# Redesigning a minibinder against a DUF2249 protein

The starting design was a 93-residue helical minibinder set against a DUF2249 domain-containing protein from Pseudomonadota. All structures and binding outcomes here were predicted from modeled complexes, not measured.

Target sequence: MPHDCSAPMSPGRTYVFDARGVDRRFRHAAIFGALHTLLPGESMRFCNDHDPIPLLNEIDDVFGERVNVVYHRRSVGDVVIDFRLRS

Starting binder: MDEALAFIARVFRASGMSAEQMINFAKSGKPERAYAVLSLLAFYLLRQPDPKDRKLGREALKALKRYRPKLKNMPPSYLRDVDEAIKELEEEQ

Modelled complex:
Amino acid sequence: MPHDCSAPMSPGRTYVFDARGVDRRFRHAAIFGALHTLLPGESMRFCNDHDPIPLLNEIDDVFGERVNVVYHRRSVGDVVIDFRLRS
Amino acid sequence: MDEALAFIARVFRASGMSAEQMINFAKSGKPERAYAVLSLLAFYLLRQPDPKDRKLGREALKALKRYRPKLKNMPPSYLRDVDEAIKELEEEQ
């Protein structure tokens, strides 16, 4: 199944977050705020134009195994990652 | 800038729901989730050109500050990020 960041996802399970549309000054707080809005079993589908290695390290530091990370696309200009909250 | 509001709308399934309705609906949840939702609404609304939106943003700010002492087990780094973002937004007003 294609995973287009611009396409609506089922509202009950996976929610798209396009980081490219958030002001850089507030992006970090908005990303973590969005993660904190999730319930167990829900995912944030993070859409970005580059591979966000420093952010992934921060998410691991904060959430550890509580958040599962899955890449759907990992190309230049087209990165799509699901962050699933386990608990 | 619309992405923060769009994300909240997707989470709450708020087809047709105004920012005011989202603020009120967020208050019915757990404090941690309410705080996160209210912070995203404030980040968006306080920067809008329409004074009505900025007033709603200040209402979201007031609400999230009431939730701040009720929060349990929130990462300190996240709380610092929100505090810093709010301070910057208030200084821009």
């Amino acid at each position: 199944m294609p995973h287009d960041c611009s396409a609506p996802m089922s509202p009950g399970r996976t929610y798209v977050f396009d980081a490219r549309g958030v002001d850089r000054r507030f992006r970090h707080a908005a990303i973590f705020g969005a993660l904190h809005t999730l319930l167990p079993g829900e995912s944030m589908r993070f859409c970005n134009d580059h591979d966000p290695i420093p952010l992934l390290n921060e998410i691991d530091d904060v959430f550890g195994e509580r958040v599962n990370v899955v890449y759907h696309r990992r190309s230049v200009g087209d990165v799509v990652i699901d962050f699933r909250l386990r608990s | 800038m619309d992405e923060a509001l769009a994300f909240i709308a997707r989470v709450f399934r708020a087809s047709g729901m105004s920012a005011e309705q989202m603020i009120n609906f967020a208050k019915s949840g757990k404090p941690e989730r309410a705080y996160a939702v209210l912070s995203l609404l404030a980040f968006y609304l306080l920067r809008q050109p329409d004074p009505k939106d900025r007033k709603l943003g200040r209402e979201a700010l007031k609400a999230l500050k009431r939730y701040r002492p009720k929060l349990k087990n929130m990462p300190p780094s996240y709380l610092r990020d929100v505090d810093e973002a709010i301070k910057e937004l208030e200084e821009e007003q």

Three binder helices formed most of the interface. Helix 1 placed Phe7 against target Tyr15, Val16, Phe17, Ala34 and Met44. Helix 3 lay along the target helix spanning Ala29 to Thr37, and helix 5 reached the target loop bearing Arg25 and Phe26.

Each step mutated the best binder so far, called the reference, and was compared with it.

## Step 1: L40Y

Binder Leu40, in helix 3, rested on target Ala30. With tyrosine there, the design ranked far worse. No reliable pose emerged, perhaps because the ring was too large to fit between the helices.

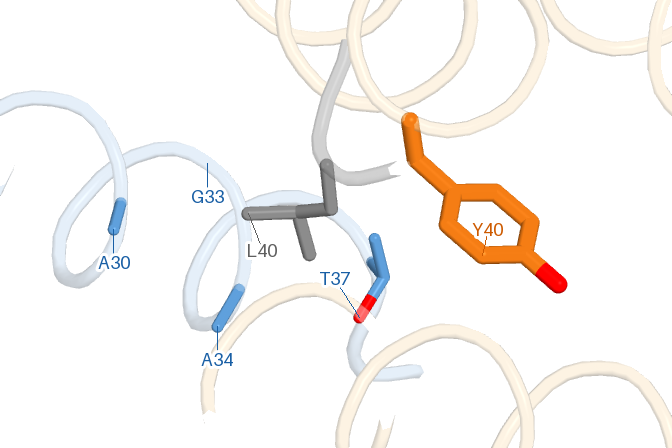
L40Y near target Ala30, Gly33, Ala34 and Thr37, with the old side chain gray, the new one orange and target residues blue. Dashes in these pictures mark polar contacts in a single prediction; some don't hold up in repeat predictions, and the text doesn't count them.

## Step 2: M74H

Met74, in a binder loop, touched target His36. Histidine greatly reduced predicted binding, and the binder could not be placed with confidence. A polar ring may be a poor substitute for flexible, nonpolar methionine.

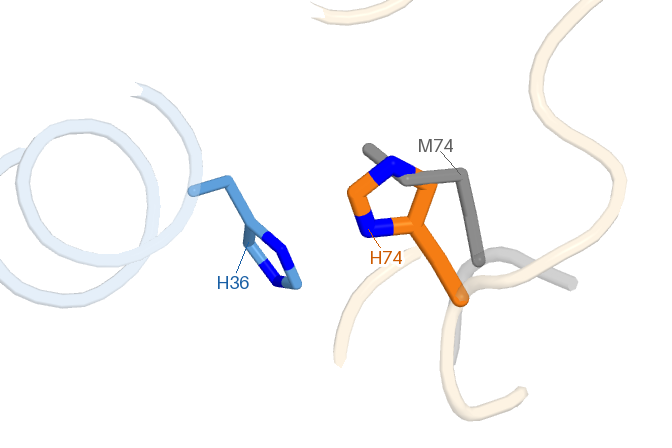
M74H, overlaid on the earlier pose, beside target His36.

## Step 3: L89Y

Leu89, in binder helix 5, lay against target Phe26. The tyrosine variant was predicted to bind far worse. Its placement was uncertain, leaving no contacts to explain the loss.

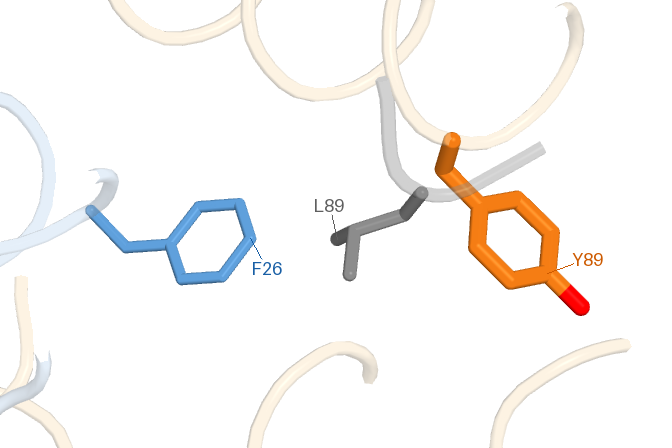
L89Y, overlaid on the earlier pose, beside target Phe26.

## Step 4: A36Y

Binder Ala36, in helix 3, faced target Gly33 and His36. Tyrosine ranked far worse and gave no dependable complex. Glycine lets helices approach closely, so there was probably little room for a ring.

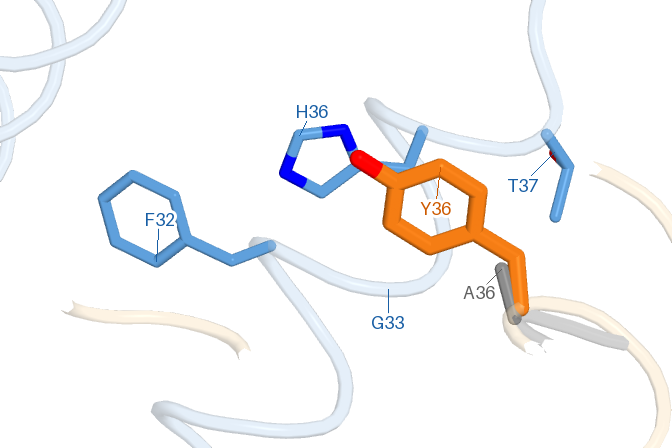
A36Y, overlaid on the earlier pose, near target Phe32, Gly33, His36 and Thr37.

## Step 5: S15R

Ser15, in binder helix 1, had no consistent contact with the target. Arginine greatly improved predicted binding, and this variant became the reference.

Arg15 formed a salt bridge with target Glu42, hydrogen-bonded to the backbone of target Thr37 and lay against target Leu39. Its long, positively charged side chain probably supplied an anchor beyond serine's reach. The pose also shifted, bringing binder Ala14 against target Arg13 and Tyr15.

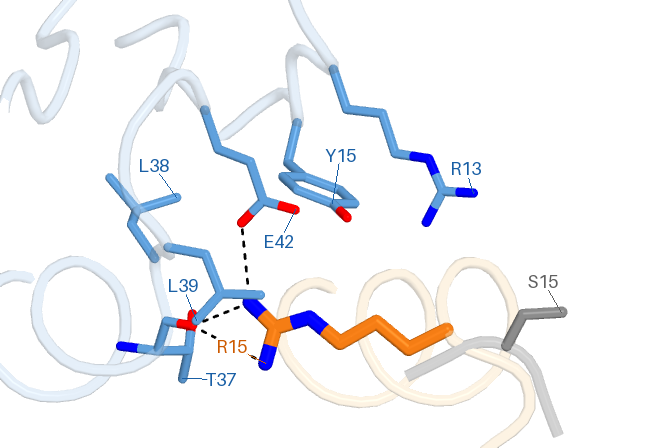
S15R, with the old binder overlaid on the new pose, near target Thr37, Leu39 and Glu42.

## Step 6: D81Y

Binder Asp81, in helix 5, now hydrogen-bonded to the backbone of target Arg27, His28 and Ala29. Tyrosine ranked worse. It touched target Phe26 and Ala29 but made none of those bonds, suggesting that a compact carboxylate better suited the start of the target helix.

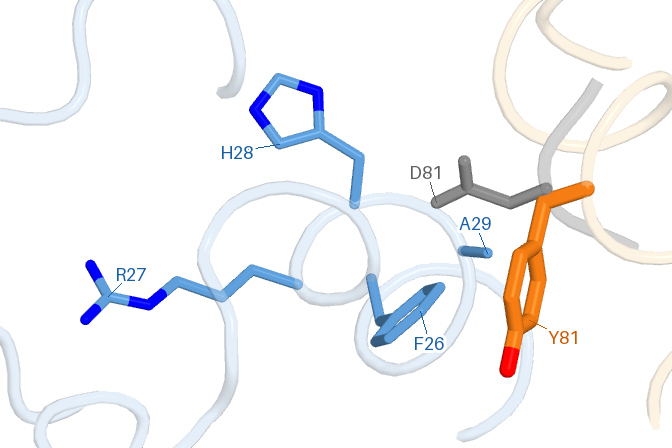
D81Y beside target Phe26, Arg27, His28 and Ala29.

## Step 7: E3Q, R15Q and F25E

In binder helix 1, Glu3 touched target Phe17, Asp18 and Val22, while Arg15 paired with target Glu42. Phe25, in binder helix 2, covered target Thr37 and Leu39. Together the mutations ranked far worse.

Gln3 retained only target Val22, Gln15 traded the salt bridge for a hydrogen bond, and Glu25 made no lasting contact. Lost charge pairing and lost nonpolar packing could both have contributed.

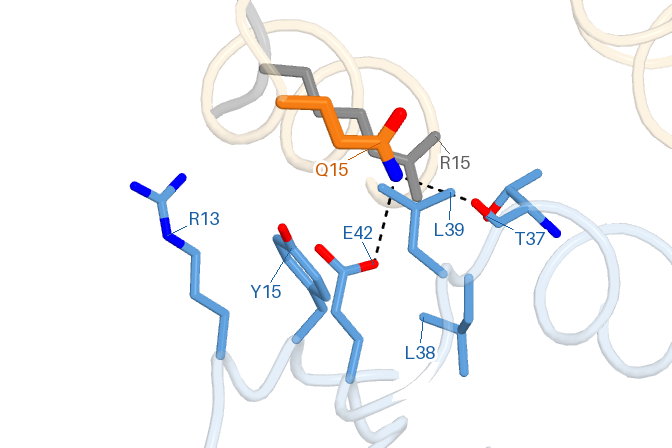
R15Q near target Thr37, Leu39 and Glu42.

## Step 8: F7S, A36L and E88D

Binder Phe7 occupied the patch around target Phe17, binder Ala36 met target His36, and Glu88 in binder helix 5 paired with target Arg25. Predicted binding was sharply reduced.

Ser7 reached only target Phe17, Leu36 met target Phe32 instead, and Asp88 kept the salt bridge. Removing the aromatic ring was a plausible cause, though this step did not isolate it.

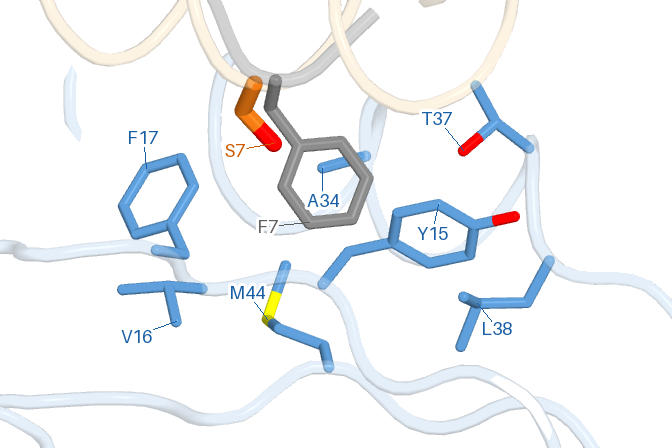
F7S among target Tyr15, Val16, Phe17, Ala34 and Met44.

## Step 9: F7N

Binder Phe7, which bridged the target's strands and helix, was next mutated alone. Asparagine ranked far worse. It touched target Phe17 and hydrogen-bonded to the backbone of target Asp18, while binder Glu3 lost its own bond there. A polar contact apparently could not replace broad hydrophobic packing.

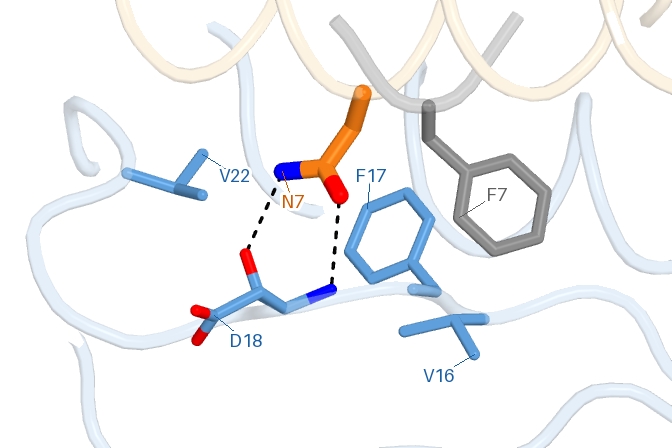
F7N, with the old binder overlaid on the new pose, near target Val16, Phe17, Asp18 and Val22.

## Step 10: L40Y

This mutation recurred in the Arg15 background, where binder Leu40 sat on target Gly33. The variant was predicted to bind far worse. Tyr40 touched target Gly33, Ala34 and Thr37, but binder Glu3, Ile8 and Ser77 each lost a contact. The ring may have wedged the surfaces apart.

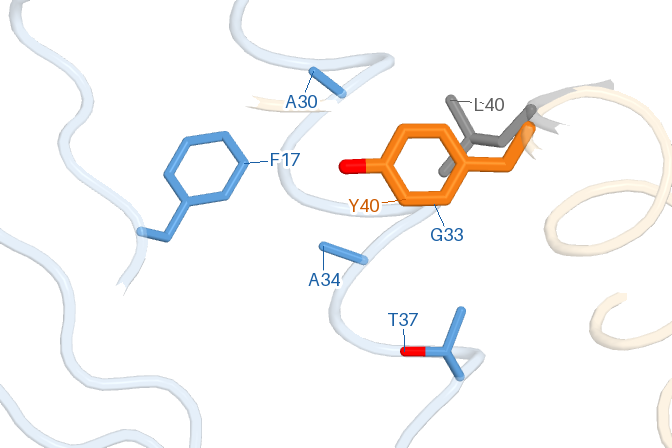
L40Y near target Phe17, Ala30, Gly33, Ala34 and Thr37.

## Step 11: A36K, P75I and E84M

Binder Ala36 touched target His36, and binder loop residue Pro75 met target Phe32, Glu58 and Val62. Glu84, in binder helix 5, paired with target Arg25. The combination ranked far worse.

Lys36 gained a hydrogen bond to target His36, but Ile75 touched only target His28, and Met84 had no stable partner. The lost loop packing and salt bridge may have outweighed the new bond.

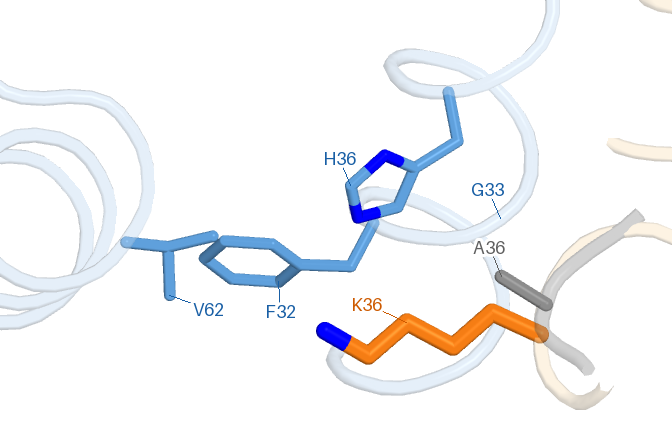
A36K near target Phe32, Gly33, His36 and Val62.

## Step 12: V37Q

Val37, in binder helix 3, nestled against target His36 and Thr37. Glutamine strongly reduced predicted binding. It hydrogen-bonded to the backbone of target His36, but binder Phe25 lost contact with target Thr37. The longer polar chain probably disturbed nearby packing.

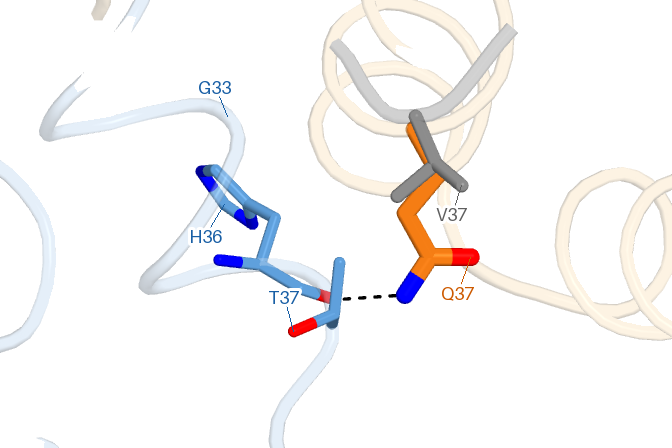
V37Q beside target Gly33, His36 and Thr37.

## Step 13: R33K

Binder Arg33, in helix 3, leaned on target His36. Lysine ranked better and joined Arg15 in the reference. It kept the same partner and charge, while binder Ile8 lost its contact with target Thr37, so the contacts did not explain the gain.

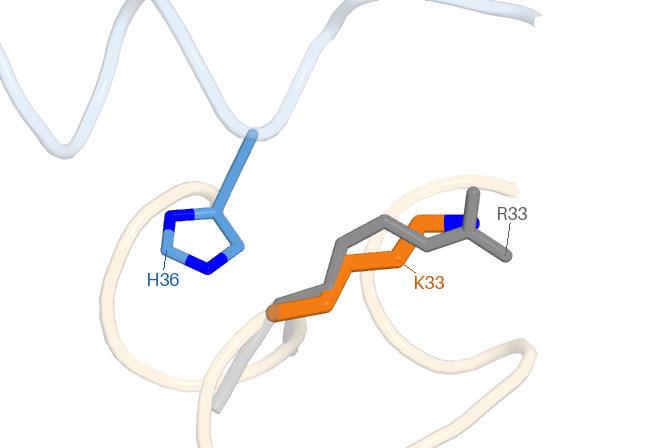
R33K beside target His36.

## Step 14: E3Q, A36G and R47Q

Binder Glu3 touched target Phe17, Asp18 and Val22. In binder helix 3, Ala36 met target His36, and Arg47 had no regular partner. Predicted binding improved, and all three mutations entered the reference.

Gln3 lay against target Asp18 and Gly21, making a backbone-to-backbone hydrogen bond with the latter. Gly36 only grazed target Gly33 and His36, Gln47 remained free, and binder Asp2 gained contacts with target Val22 and Asp23. Removing a negative charge near target Asp18, or bulk between the helices, may have helped, but no single mutation could be credited.

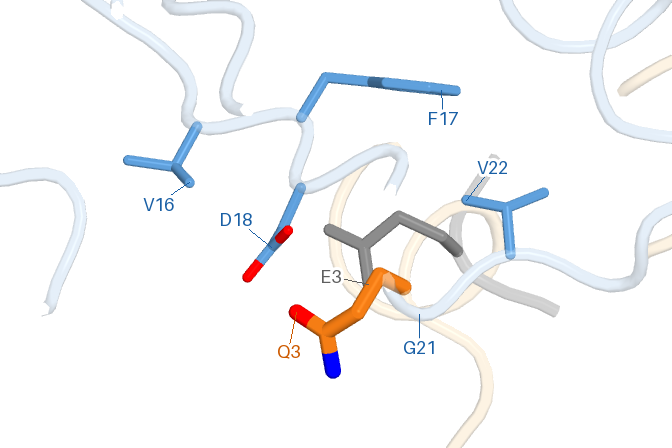
E3Q near target Phe17, Asp18, Gly21 and Val22.

## Step 15: S39M, Y78V and D81T

Ser39, in binder helix 3, brushed target Ala29. In binder helix 5, Tyr78 covered target His28 and Phe32, and Asp81 hydrogen-bonded to that histidine. The variant ranked far worse.

Met39 and Thr81 both met target Ala29, while Val78 scarcely reached target Val62. Giving up the aromatic packing and hydrogen bond at target His28 probably cost more than the new contacts returned.

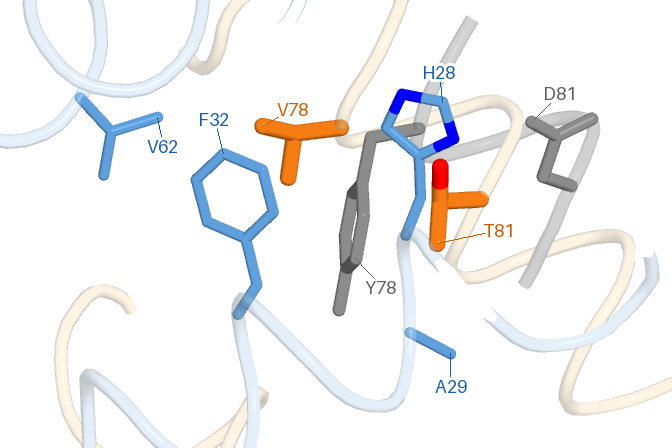
Y78V and D81T near target His28, Ala29, Phe32 and Val62.

## Step 16: Q3M, E32A and K33A

Binder Gln3 touched target Asp18 and Gly21. In binder helix 3, Lys33 rested on target His36, which binder Glu32 only skimmed. The triple mutant was predicted to bind far worse. It had no trustworthy pose, so the cause remained unresolved.

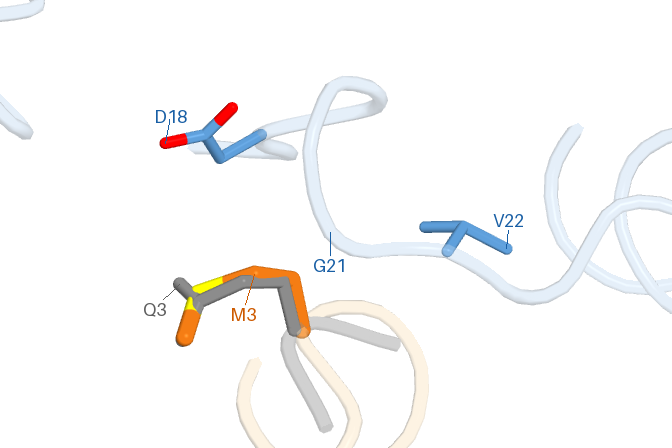
Q3M near target Asp18, Gly21 and Val22.

## The resulting design

The best design came from step 14. It carried E3Q, S15R, R33K, A36G and R47Q and ranked far better than the start.

Final binder: MDQALAFIARVFRARGMSAEQMINFAKSGKPEKAYGVLSLLAFYLLQQPDPKDRKLGREALKALKRYRPKLKNMPPSYLRDVDEAIKELEEEQ

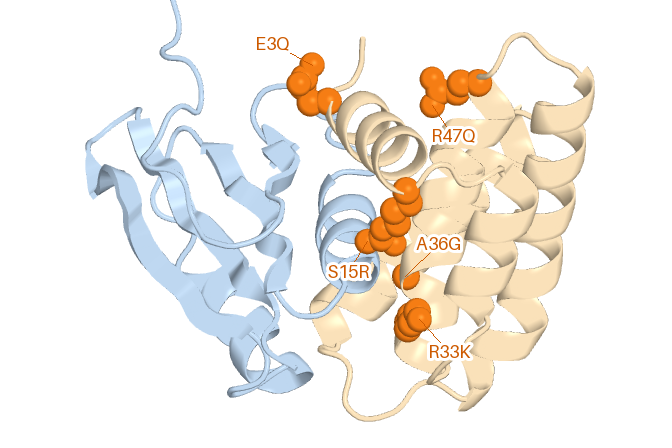
The final complex, with the target pale blue, the binder pale orange and side chains that differ from the start as orange spheres.

## What this target wants from a binder

The predictions favored two anchors on binder helix 1: aromatic Phe7 on the hydrophobic patch around target Phe17 and Met44, and long, cationic Arg15 reaching target Glu42. Along binder helix 3, they favored lysine over arginine at 33, a small residue at 36, and aliphatic side chains at 37 and 40.

Further along the binder, they preferred Met74, Asp81 beside target His28, and Leu89 against target Phe26. Binder Phe25, Pro75, Tyr78 and the glutamates paired with target Arg25 also formed part of the interface, although none was tested alone.

The predictions disfavored tyrosine at binder positions 36, 40, 81 and 89, and polar replacements at 7 and 37, even when these added a hydrogen bond.